# Shaping an antibody interface against a DUF4377 protein

The starting design is an antibody Fv that sits across the strands and neighboring loops of a DUF4377 domain-containing protein from Flavobacteriaceae.

Target: MFSCEDILECIINKRPEIPDKNFAIGSIGYFYSDYLISEINNEPVDEAYDYFYEFYGDLAEGVDFYADHRTFTIEGTPQESGVFEFTIYLYVDPPVSYDEESEEYEDSLCSSSTSKDFSITIY

Starting design: VH: EVQLVQSGAEVKKPGSSVKVSCKASGGNFRRDFTSWVRQAPGQGLEWMGVILALFGTTNYAQKFQGRVTITADESTSTAYMELSSLRSEDTAVYYCARTDSSLGSFGLLAYWGQGTLVTVSS VL: NFMLTQPHSVSESPGKTVTISCTRSSGGKIGRNLQWYQQRPGSAPTTVIYDAKKRPSGVPDRFSGSIDSSSNSASLTISGLKTEDEADYYCQSYDISVRYYVFGGGTKLTVL

Computed backbone of the complex, before any changes:
């Protein structure tokens, strides 16, 4: 009764997704800027959610990150070369008014968080 | 599946240090976050700190900053918590607890060790 | 960082329904990163609810979780209460601003 339908509900239900992204290759001394935009799968109004990013790992000296709502940006002028590996964590939270009639937020969110590994190469 | 086995109970004198181990089997040791949580007799759960073994990144509760050190040994899949300058109020059961990176979650402490009683008495 | 406040104790008769609250202090809204643990005497905590509403495999469906945005609180509800449910219950969340795991003070459930 529940196992097969439970799997389909998670596939159909909403979940945060950090997109696959091949970050651009950078070069020492040249301004670097690249970004990704995350979404909530199966959600037509994913811009209404709160998005919270965390970063773990390495970036070249002179390069940093910031987030603005759905957009995660890495930019700066690298001062060293190498392959810099990192993991981005995303936590999402539905808006307070997602279901105002019940005063209880109603959602079909299968998971509220996700993570993905990335690398950036600087020459 | 994921099991966390901690080192045995210890009796310590004030001013000394203790190092508790947490050996993991199953799961992804590198990508799972490992936290240490303590519980004094008759008291609630108190989070102490966390490590992500993949990058060796730690974060400690301010109360323990400067006294606690959390480390991980990937070759043995073992996390350690060392607490220095022990006082009687450090008497507690110390738990390791671990997230499940396969869920993409960093909020749930999915797996818990059996706990290690540390008694600090003169 | 924020705090999570729980009632010190609750009690109810077998077969009845009990609700344990978990209220987040000022400085942000309570959200989906909210877990509930059961701890029996002498044992490690075990998860009964995660992500505010989800049950791990093996947890009976009489355990449920909810969020109330107007009171900035979460609730654990146990229906069909059994004597084996007598335990301490902790809510837990994550304070992303300081990267801390935050526990509530715990609630002792007595089944009379």
């Amino acid at each position: 009764m529940f196992s097969c339908e439970d799997i389909l509900e998670c596939i159909i239900n909403k979940r945060p997704e950090i997109p696959d992204k091949n970050f651009a290759i950078g070069s020492i001394g040249y301004f670097y800027s690249d970004y990704l935009i995350s979404e909530i799968n199966n959600e037509p109004v994913d811009e209404a959610y709160d998005y919270f990013y965390e970063f773990y790992g390495d970036l070249a000296e002179g390069v940093d990150f910031y987030a603005d709502h759905r957009t995660f940006t890495i930019e700066g002028t690298p001062q060293e070369s190498g392959v810099f590996e990192f993991t981005i964590y995303l936590y999402v939270d539905p808006p307070v008014s997602y279901d105002e009639e019940s005063e209880e937020y109603e959602d079909s969110l299968c998971s509220s968080s996700t993570s993905k590994d990335f690398s950036i190469t600087i020459y | 599946e994921v099991q966390l086995v901690q080192s045995g109970a210890e009796v310590k004198k004030p001013g000394s240090s203790v190092k508790v181990s947490c050996k993991a089997s199953g799961g992804n040791f590198r990508r799972d976050f490992t936290s240490w949580v303590r519980q004094a007799p008759g008291q609630g759960l108190e989070w102490m700190g966390v490590i992500l073994a993949l990058f060796g990144t730690t974060n400690y509760a301010q109360k323990f900053q400067g006294r606690v050190t959390i480390t991980a040994d990937e070759s043995t899949s073992t996390a350690y918590m060392e607490l220095s300058s022990l006082r009687s109020e450090d008497t507690a059961v110390y738990y390791c607890a671990r997230t499940d990176s396969s869920l993409g979650s960093f909020g749930l402490l999915a797996y818990w060790g059996q706990g290690t009683l540390v008694t600090v008495s003169s | 960082n924020f705090m999570l406040t729980q009632p010190h104790s609750v009690s109810e008769s077998p077969g009845k329904t009990v609700t344990i609250s978990c209220t987040r202090s000022s400085g942000g809204k309570i959200g989906r990163n909210l877990q509930w643990y059961q701890q029996r005497p002498g044992s490690a905590p075990t998860t009964v609810i995660y992500d505010a509403k989800k049950r791990p495999s093996g947890v009976p469906d009489r355990f449920s979780g909810s969020i109330d945005s107007s009171s900035n609180s979460a609730s654990l509800t146990i229906s069909g209460l059994k004597t084996e449910d007598e335990a301490d219950y902790y809510c837990q969340s994550y304070d992303i601003s300081v990267r801390y795991y935050v526990f509530g003070g715990g609630t002792k459930l007595t089944v009379l």

HC and LC mark the binder's heavy and light chains, each numbered sequentially. HC side chains gather around target Y56 and Y89, while the LC meets target D50, E54 and Y91. All structures and effects on binding here are model predictions, with nothing measured. Each step alters the working design, the best one so far.

## Charged contacts and the CDR-H3 backbone

Q: Step 1 combines HC R31I and LC R32L. HC R31 forms a salt bridge with target D117; LC R32 forms one with target D107 and contacts Y91, D93, P94 and L109. What happens?

A: The pair is predicted to be severely damaging. No reliable pose emerges, possibly because hydrophobic side chains cannot replace the salt bridges.

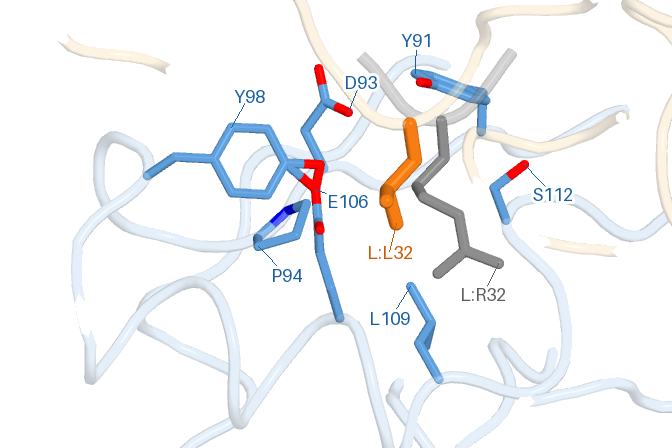
LC R32L near target Y91, D93, P94 and L109, with the old side chain gray, the new one orange and target residues blue. Only one of the repeated predictions is pictured each time, with dashes for its possible hydrogen bonds; the text goes by what most predictions agree on, which may be fewer bonds.

Q: HC L52 rests on target Y56, and the HC G104 backbone hydrogen-bonds to target S113 and T114. How do HC L52I and G104A fare in step 2?

A: They are expected to reduce affinity sharply. The model cannot place this binder with confidence, leaving the responsible change unclear.

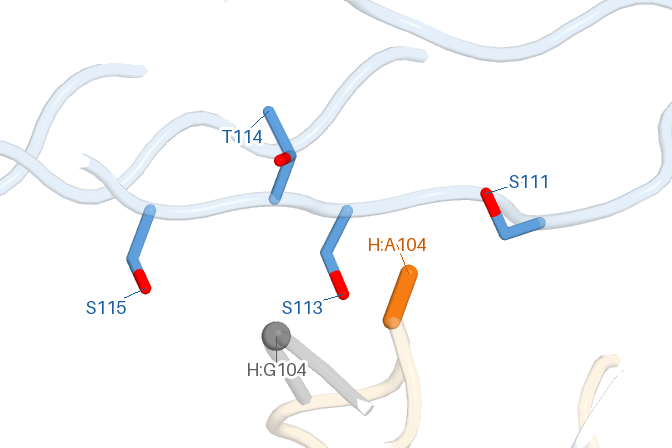
HC G104A beside target S111, S113, T114 and S115.

Q: Step 3 makes LC K29R, replacing a lysine that pairs with target D50. What does arginine do here?

A: The change is computed to be strongly unfavorable. The charge is preserved, and there is no dependable pose to explain the loss.

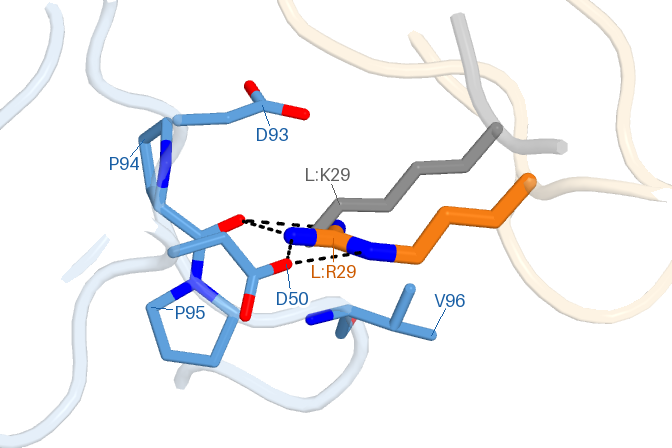
LC K29R near target D50, D93 and V96.

## Around target Y56

Q: Step 4 introduces HC T57W and L103Y. The threonine touches target Y56, and the leucine only grazes target S111 and S113. What follows?

A: The modelled interface deteriorates. HC W57 still meets target Y56 and HC Y103 reaches target F2. Some hydrogen bonds appear, but those from HC G104 to target T114 and LC R32 to target Y91 vanish, suggesting that the added bulk shifts the fit.

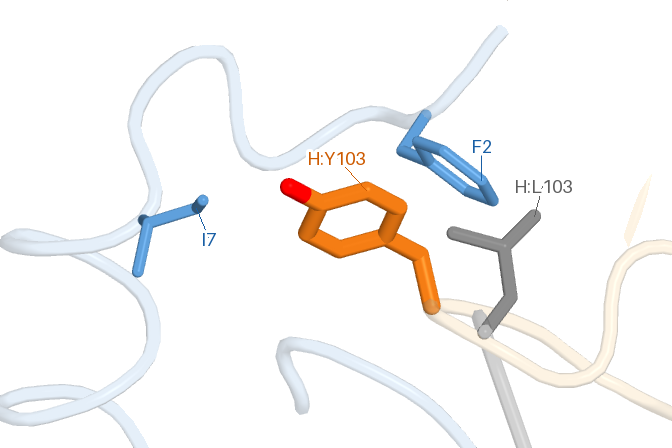
HC L103Y with target F2 and I7.

Q: LC R99 lies against target E54 and Y56, forming a salt bridge with the former. What comes of LC R99Y in step 5?

A: It is predicted to diminish binding greatly, and the pose becomes uncertain. The starting design may depend on this salt bridge, which tyrosine cannot make.

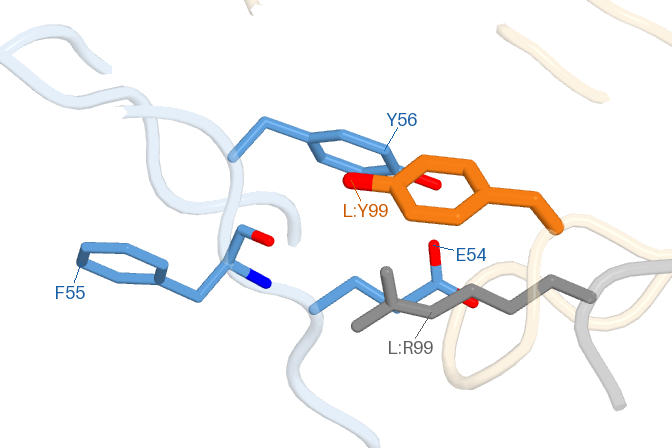
LC R99Y laid onto the earlier pose, beside target E54, F55 and Y56.

Q: Step 6, HC F33Y, adds a hydroxyl to a ring contacting target Y56 and Y89. How does the design respond?

A: The change is predicted to be highly damaging, so the starting design remains the working design. No trustworthy pose results; perhaps the hydroxyl lacks room or a polar partner.

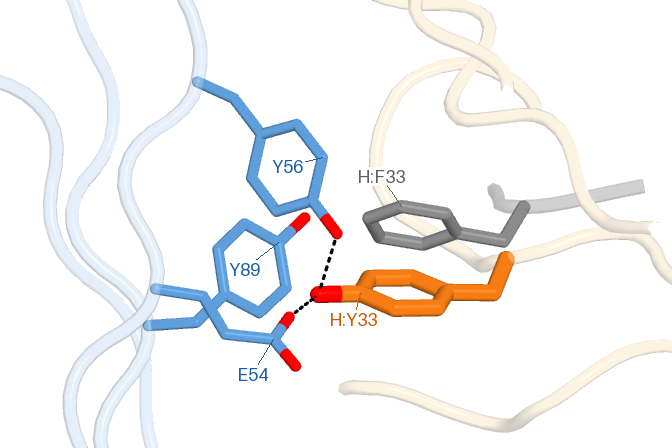
HC F33Y among target E54, Y56 and Y89.

## The acidic patch at target D50 and D93

Q: Step 7 joins LC K29R with G31R. The lysine pairs with target D50, while the glycine hardly reaches target Y91 and D93. What is the result?

A: The modelled interface improves, and both changes are kept. LC R31 forms salt bridges with target D50 and D93, while LC R29 merely brushes target V96. Comparison with step 3 points to G31R, probably because it supplies positive charge beside both acids, although it is never tried alone.

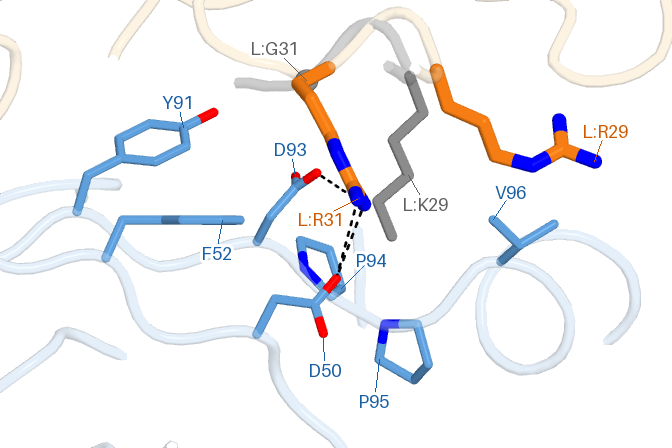
LC K29R and G31R near target D50, F52, D93 and V96.

## CDR-H2 and the target strands

Q: HC F55 nestles against target Y56, G57, E85 and F86. What does HC F55Y do in step 8?

A: It is expected to enhance affinity and joins the working design. The ring keeps most of its packing and adds target T87, hydrogen-bonding to both its backbone and side chain. These partners for the hydroxyl likely explain the gain.

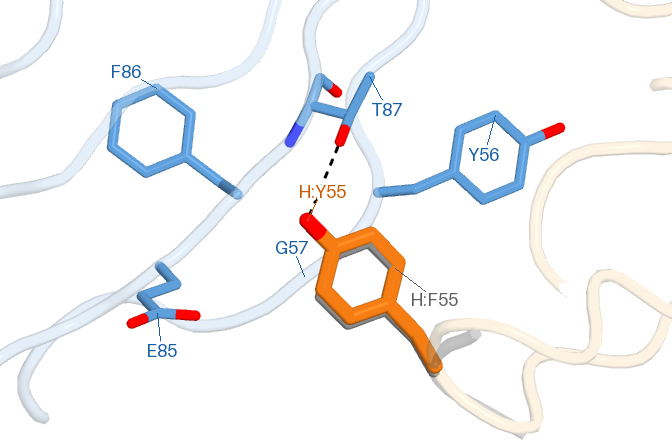
HC F55Y beside target Y56, G57, F86 and T87.

Q: Step 9 tries HC Y55K, replacing the tyrosine that now contacts target Y56, G57, F86 and T87. How does lysine compare?

A: Lysine is computed to be very unfavorable, with no credible pose. A flexible, charged chain is probably a poor substitute for the ring's flat surface.

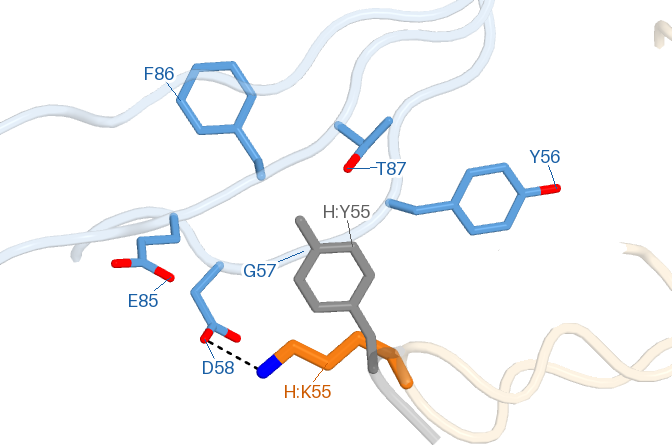
HC Y55K near target Y56, D58, E85 and T87.

Q: Step 10 replaces the same tyrosine, spanning target Y56 to T87, through HC Y55I. What about a hydrophobic side chain?

A: Isoleucine is predicted to diminish binding steeply. The binder has no settled placement, which suggests that hydrophobicity alone is insufficient here.

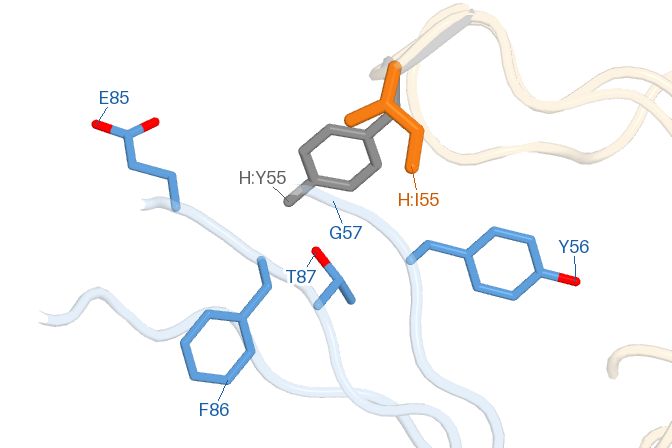
HC Y55I laid onto the earlier pose, near target Y56, F86 and T87.

Q: Step 11 pairs HC Y55L with LC I96E. The tyrosine touches target Y56, G57, F86 and T87, and the isoleucine touches target F52 and Y91. What is the effect?

A: The modelled interface deteriorates greatly. HC L55 keeps only target Y56 and G57, and LC E96 only target F52. Lost packing, lost hydrogen bonds and a new acid near target E54 could all contribute.

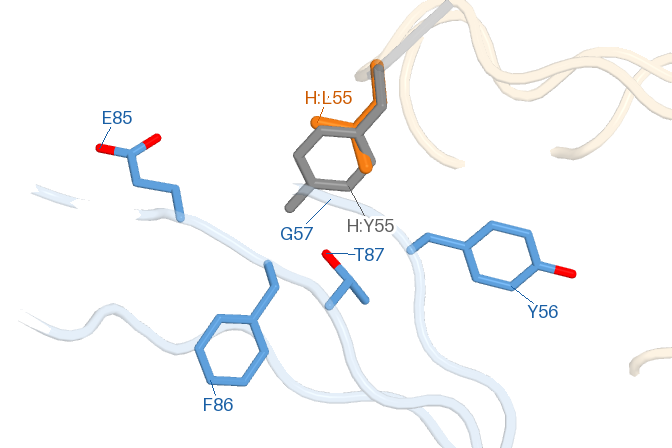
HC Y55L with target Y56, G57, F86 and T87.

## The target's aromatic face

Q: HC F106 lies against target Y89, Y91 and S113 through S115. How does HC F106Y fare in step 12?

A: It is expected to reduce affinity. The ring gains target E54 but leaves T114 and S115, and LC packing around target Y91 rearranges. The hydroxyl may draw the ring out of a better seat.

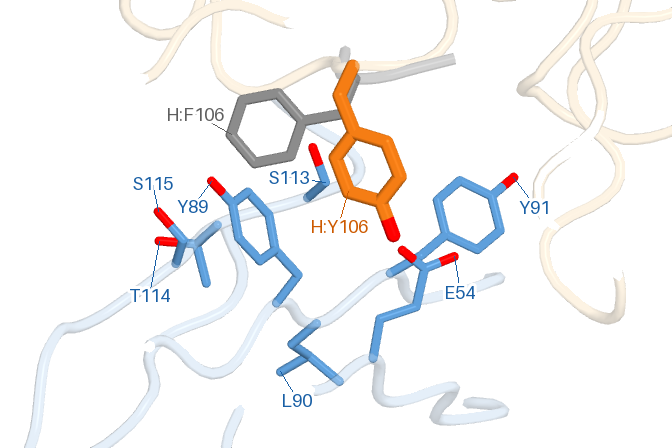
HC F106Y among target E54, Y89, Y91 and S113.

Q: Step 13 combines HC F33Y, at the contact with target Y56 and Y89, and HC Y55F, at the tyrosine bonded to target T87. What does moving the hydroxyl do?

A: The combination is computed to be strongly unfavorable and yields no reliable pose. It repeats step 6 and reverses step 8, so both changes plausibly contribute.

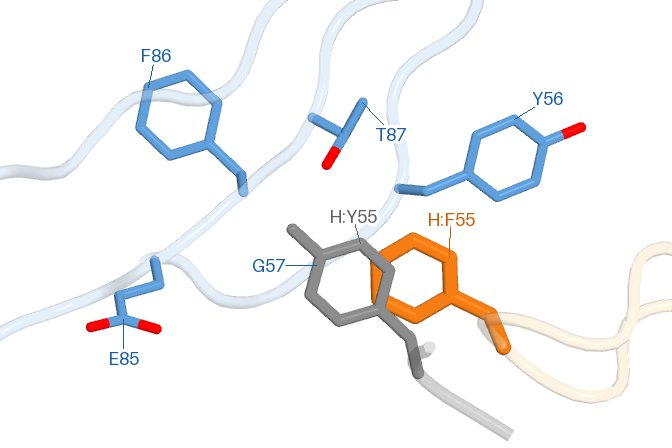
HC Y55F beside target Y56, F86 and T87.

Q: LC I96 contacts target F52 and Y91. What happens with LC I96F in step 14?

A: Phenylalanine is predicted to be advantageous and is carried forward. It retains both aromatic neighbors and adds target E54, though CDR-H3 gives up some contact with target S113 and T114. The broader ring probably covers this patch more fully.

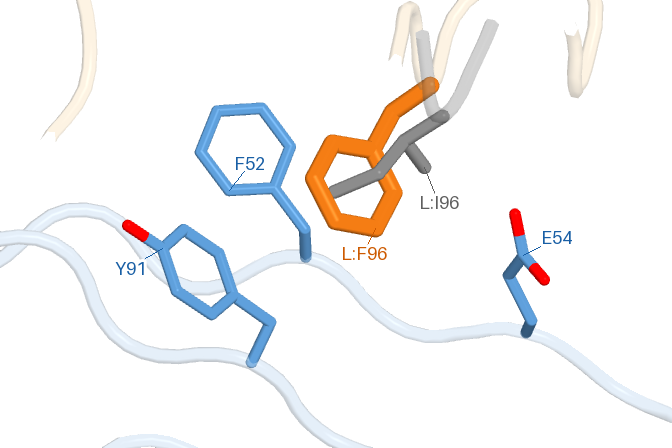
LC I96F with target F52, E54 and Y91.

## The target's serine stretch and N-terminus

Q: Step 15 makes HC L52E and G104H. The leucine rests on target Y56, and the glycine backbone bonds to target S112 and S113. What follows?

A: Together they are predicted to diminish binding. Those contacts largely persist and HC H104 adds target S111, but HC Y55 loses its packing and backbone-directed hydrogen bond at target T87. That disturbance may be the cost, though neither change is isolated.

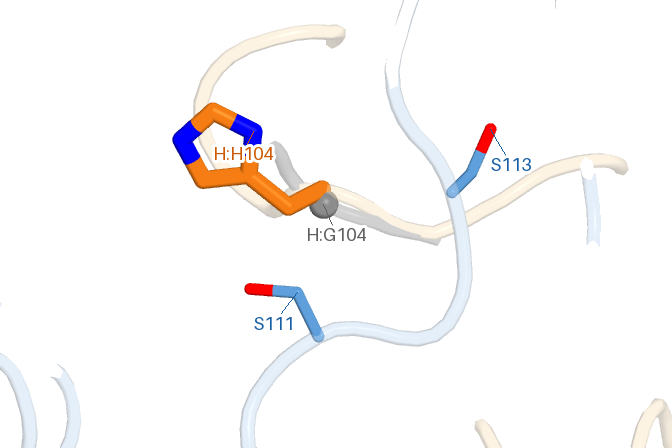
HC G104H beside target S111 and S113.

Q: HC L103 now touches target F2, next to the bonds from HC G104 to target S112 and S113. How do HC L103I and G104D fare in step 16?

A: They are predicted to be tolerated, with no clear gain, and are not kept. HC I103 still meets target F2, while HC D104 forms a salt bridge with target R15 but loses the bonds to S112. Gains and losses may cancel.

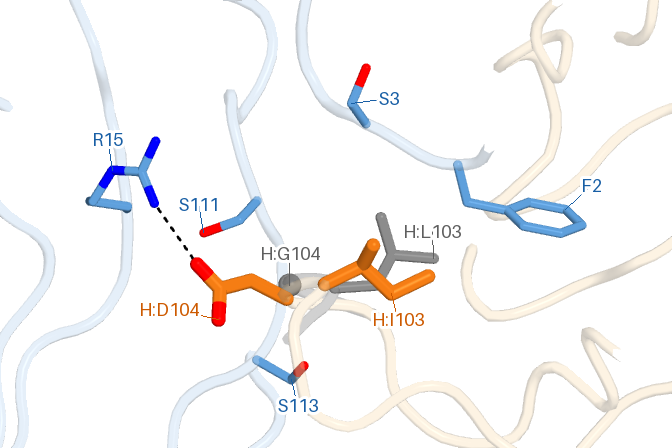
HC G104D and L103I near target F2, R15, S111 and S113.

Q: Step 17 combines LC P56H and R99Y. The proline touches target F2, and the arginine pairs with target E54 and bonds to the F55 backbone. What is the outcome?

A: The pair is computed to be about neutral, and the working design stands. LC Y99 touches target E54 without a salt bridge, LC H56 makes no lasting contact, and CDR-H3 loses packing against target F2. The contacts do not explain the contrast with step 5; the changes kept since then may make that salt bridge dispensable.

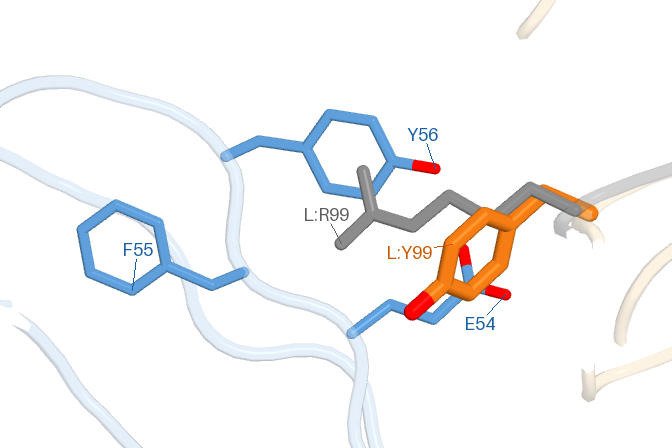
LC R99Y beside target E54, F55 and Y56.

## The whole interface

The best design is that of step 14, carrying HC F55Y and LC K29R, G31R and I96F. Together these are predicted to boost binding greatly over the start, with a confidently modelled interface.

Final design: VH: EVQLVQSGAEVKKPGSSVKVSCKASGGNFRRDFTSWVRQAPGQGLEWMGVILALYGTTNYAQKFQGRVTITADESTSTAYMELSSLRSEDTAVYYCARTDSSLGSFGLLAYWGQGTLVTVSS VL: NFMLTQPHSVSESPGKTVTISCTRSSGGRIRRNLQWYQQRPGSAPTTVIYDAKKRPSGVPDRFSGSIDSSSNSASLTISGLKTEDEADYYCQSYDFSVRYYVFGGGTKLTVL

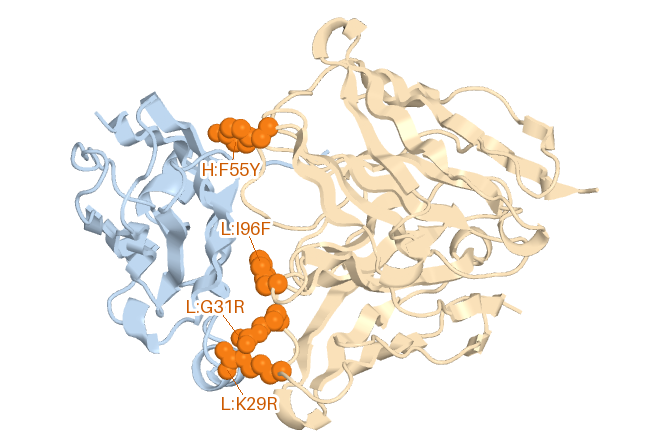
The final complex, with the target pale blue, the binder pale orange and side chains that differ from the start as orange spheres.

The predictions favor aromatic rings matched to their surroundings: tyrosine at HC 55, where target T87 offers hydrogen bonds, and phenylalanine at HC 33, HC 106 and LC 96, across target F52, Y56, Y89 and Y91. They also favor arginines at LC 29 and 31 together, both of which pair with target D50 and D93 in the final model. The arginines at HC 31 and LC 32 appear worth keeping, though they are only replaced jointly. HC 103, HC 104 and LC 99 accept alternatives in some combinations.

The predictions argue against nonaromatic residues at HC 55, hydroxyls on the rings at HC 33 or 106, and LC K29R without its partner at LC 31.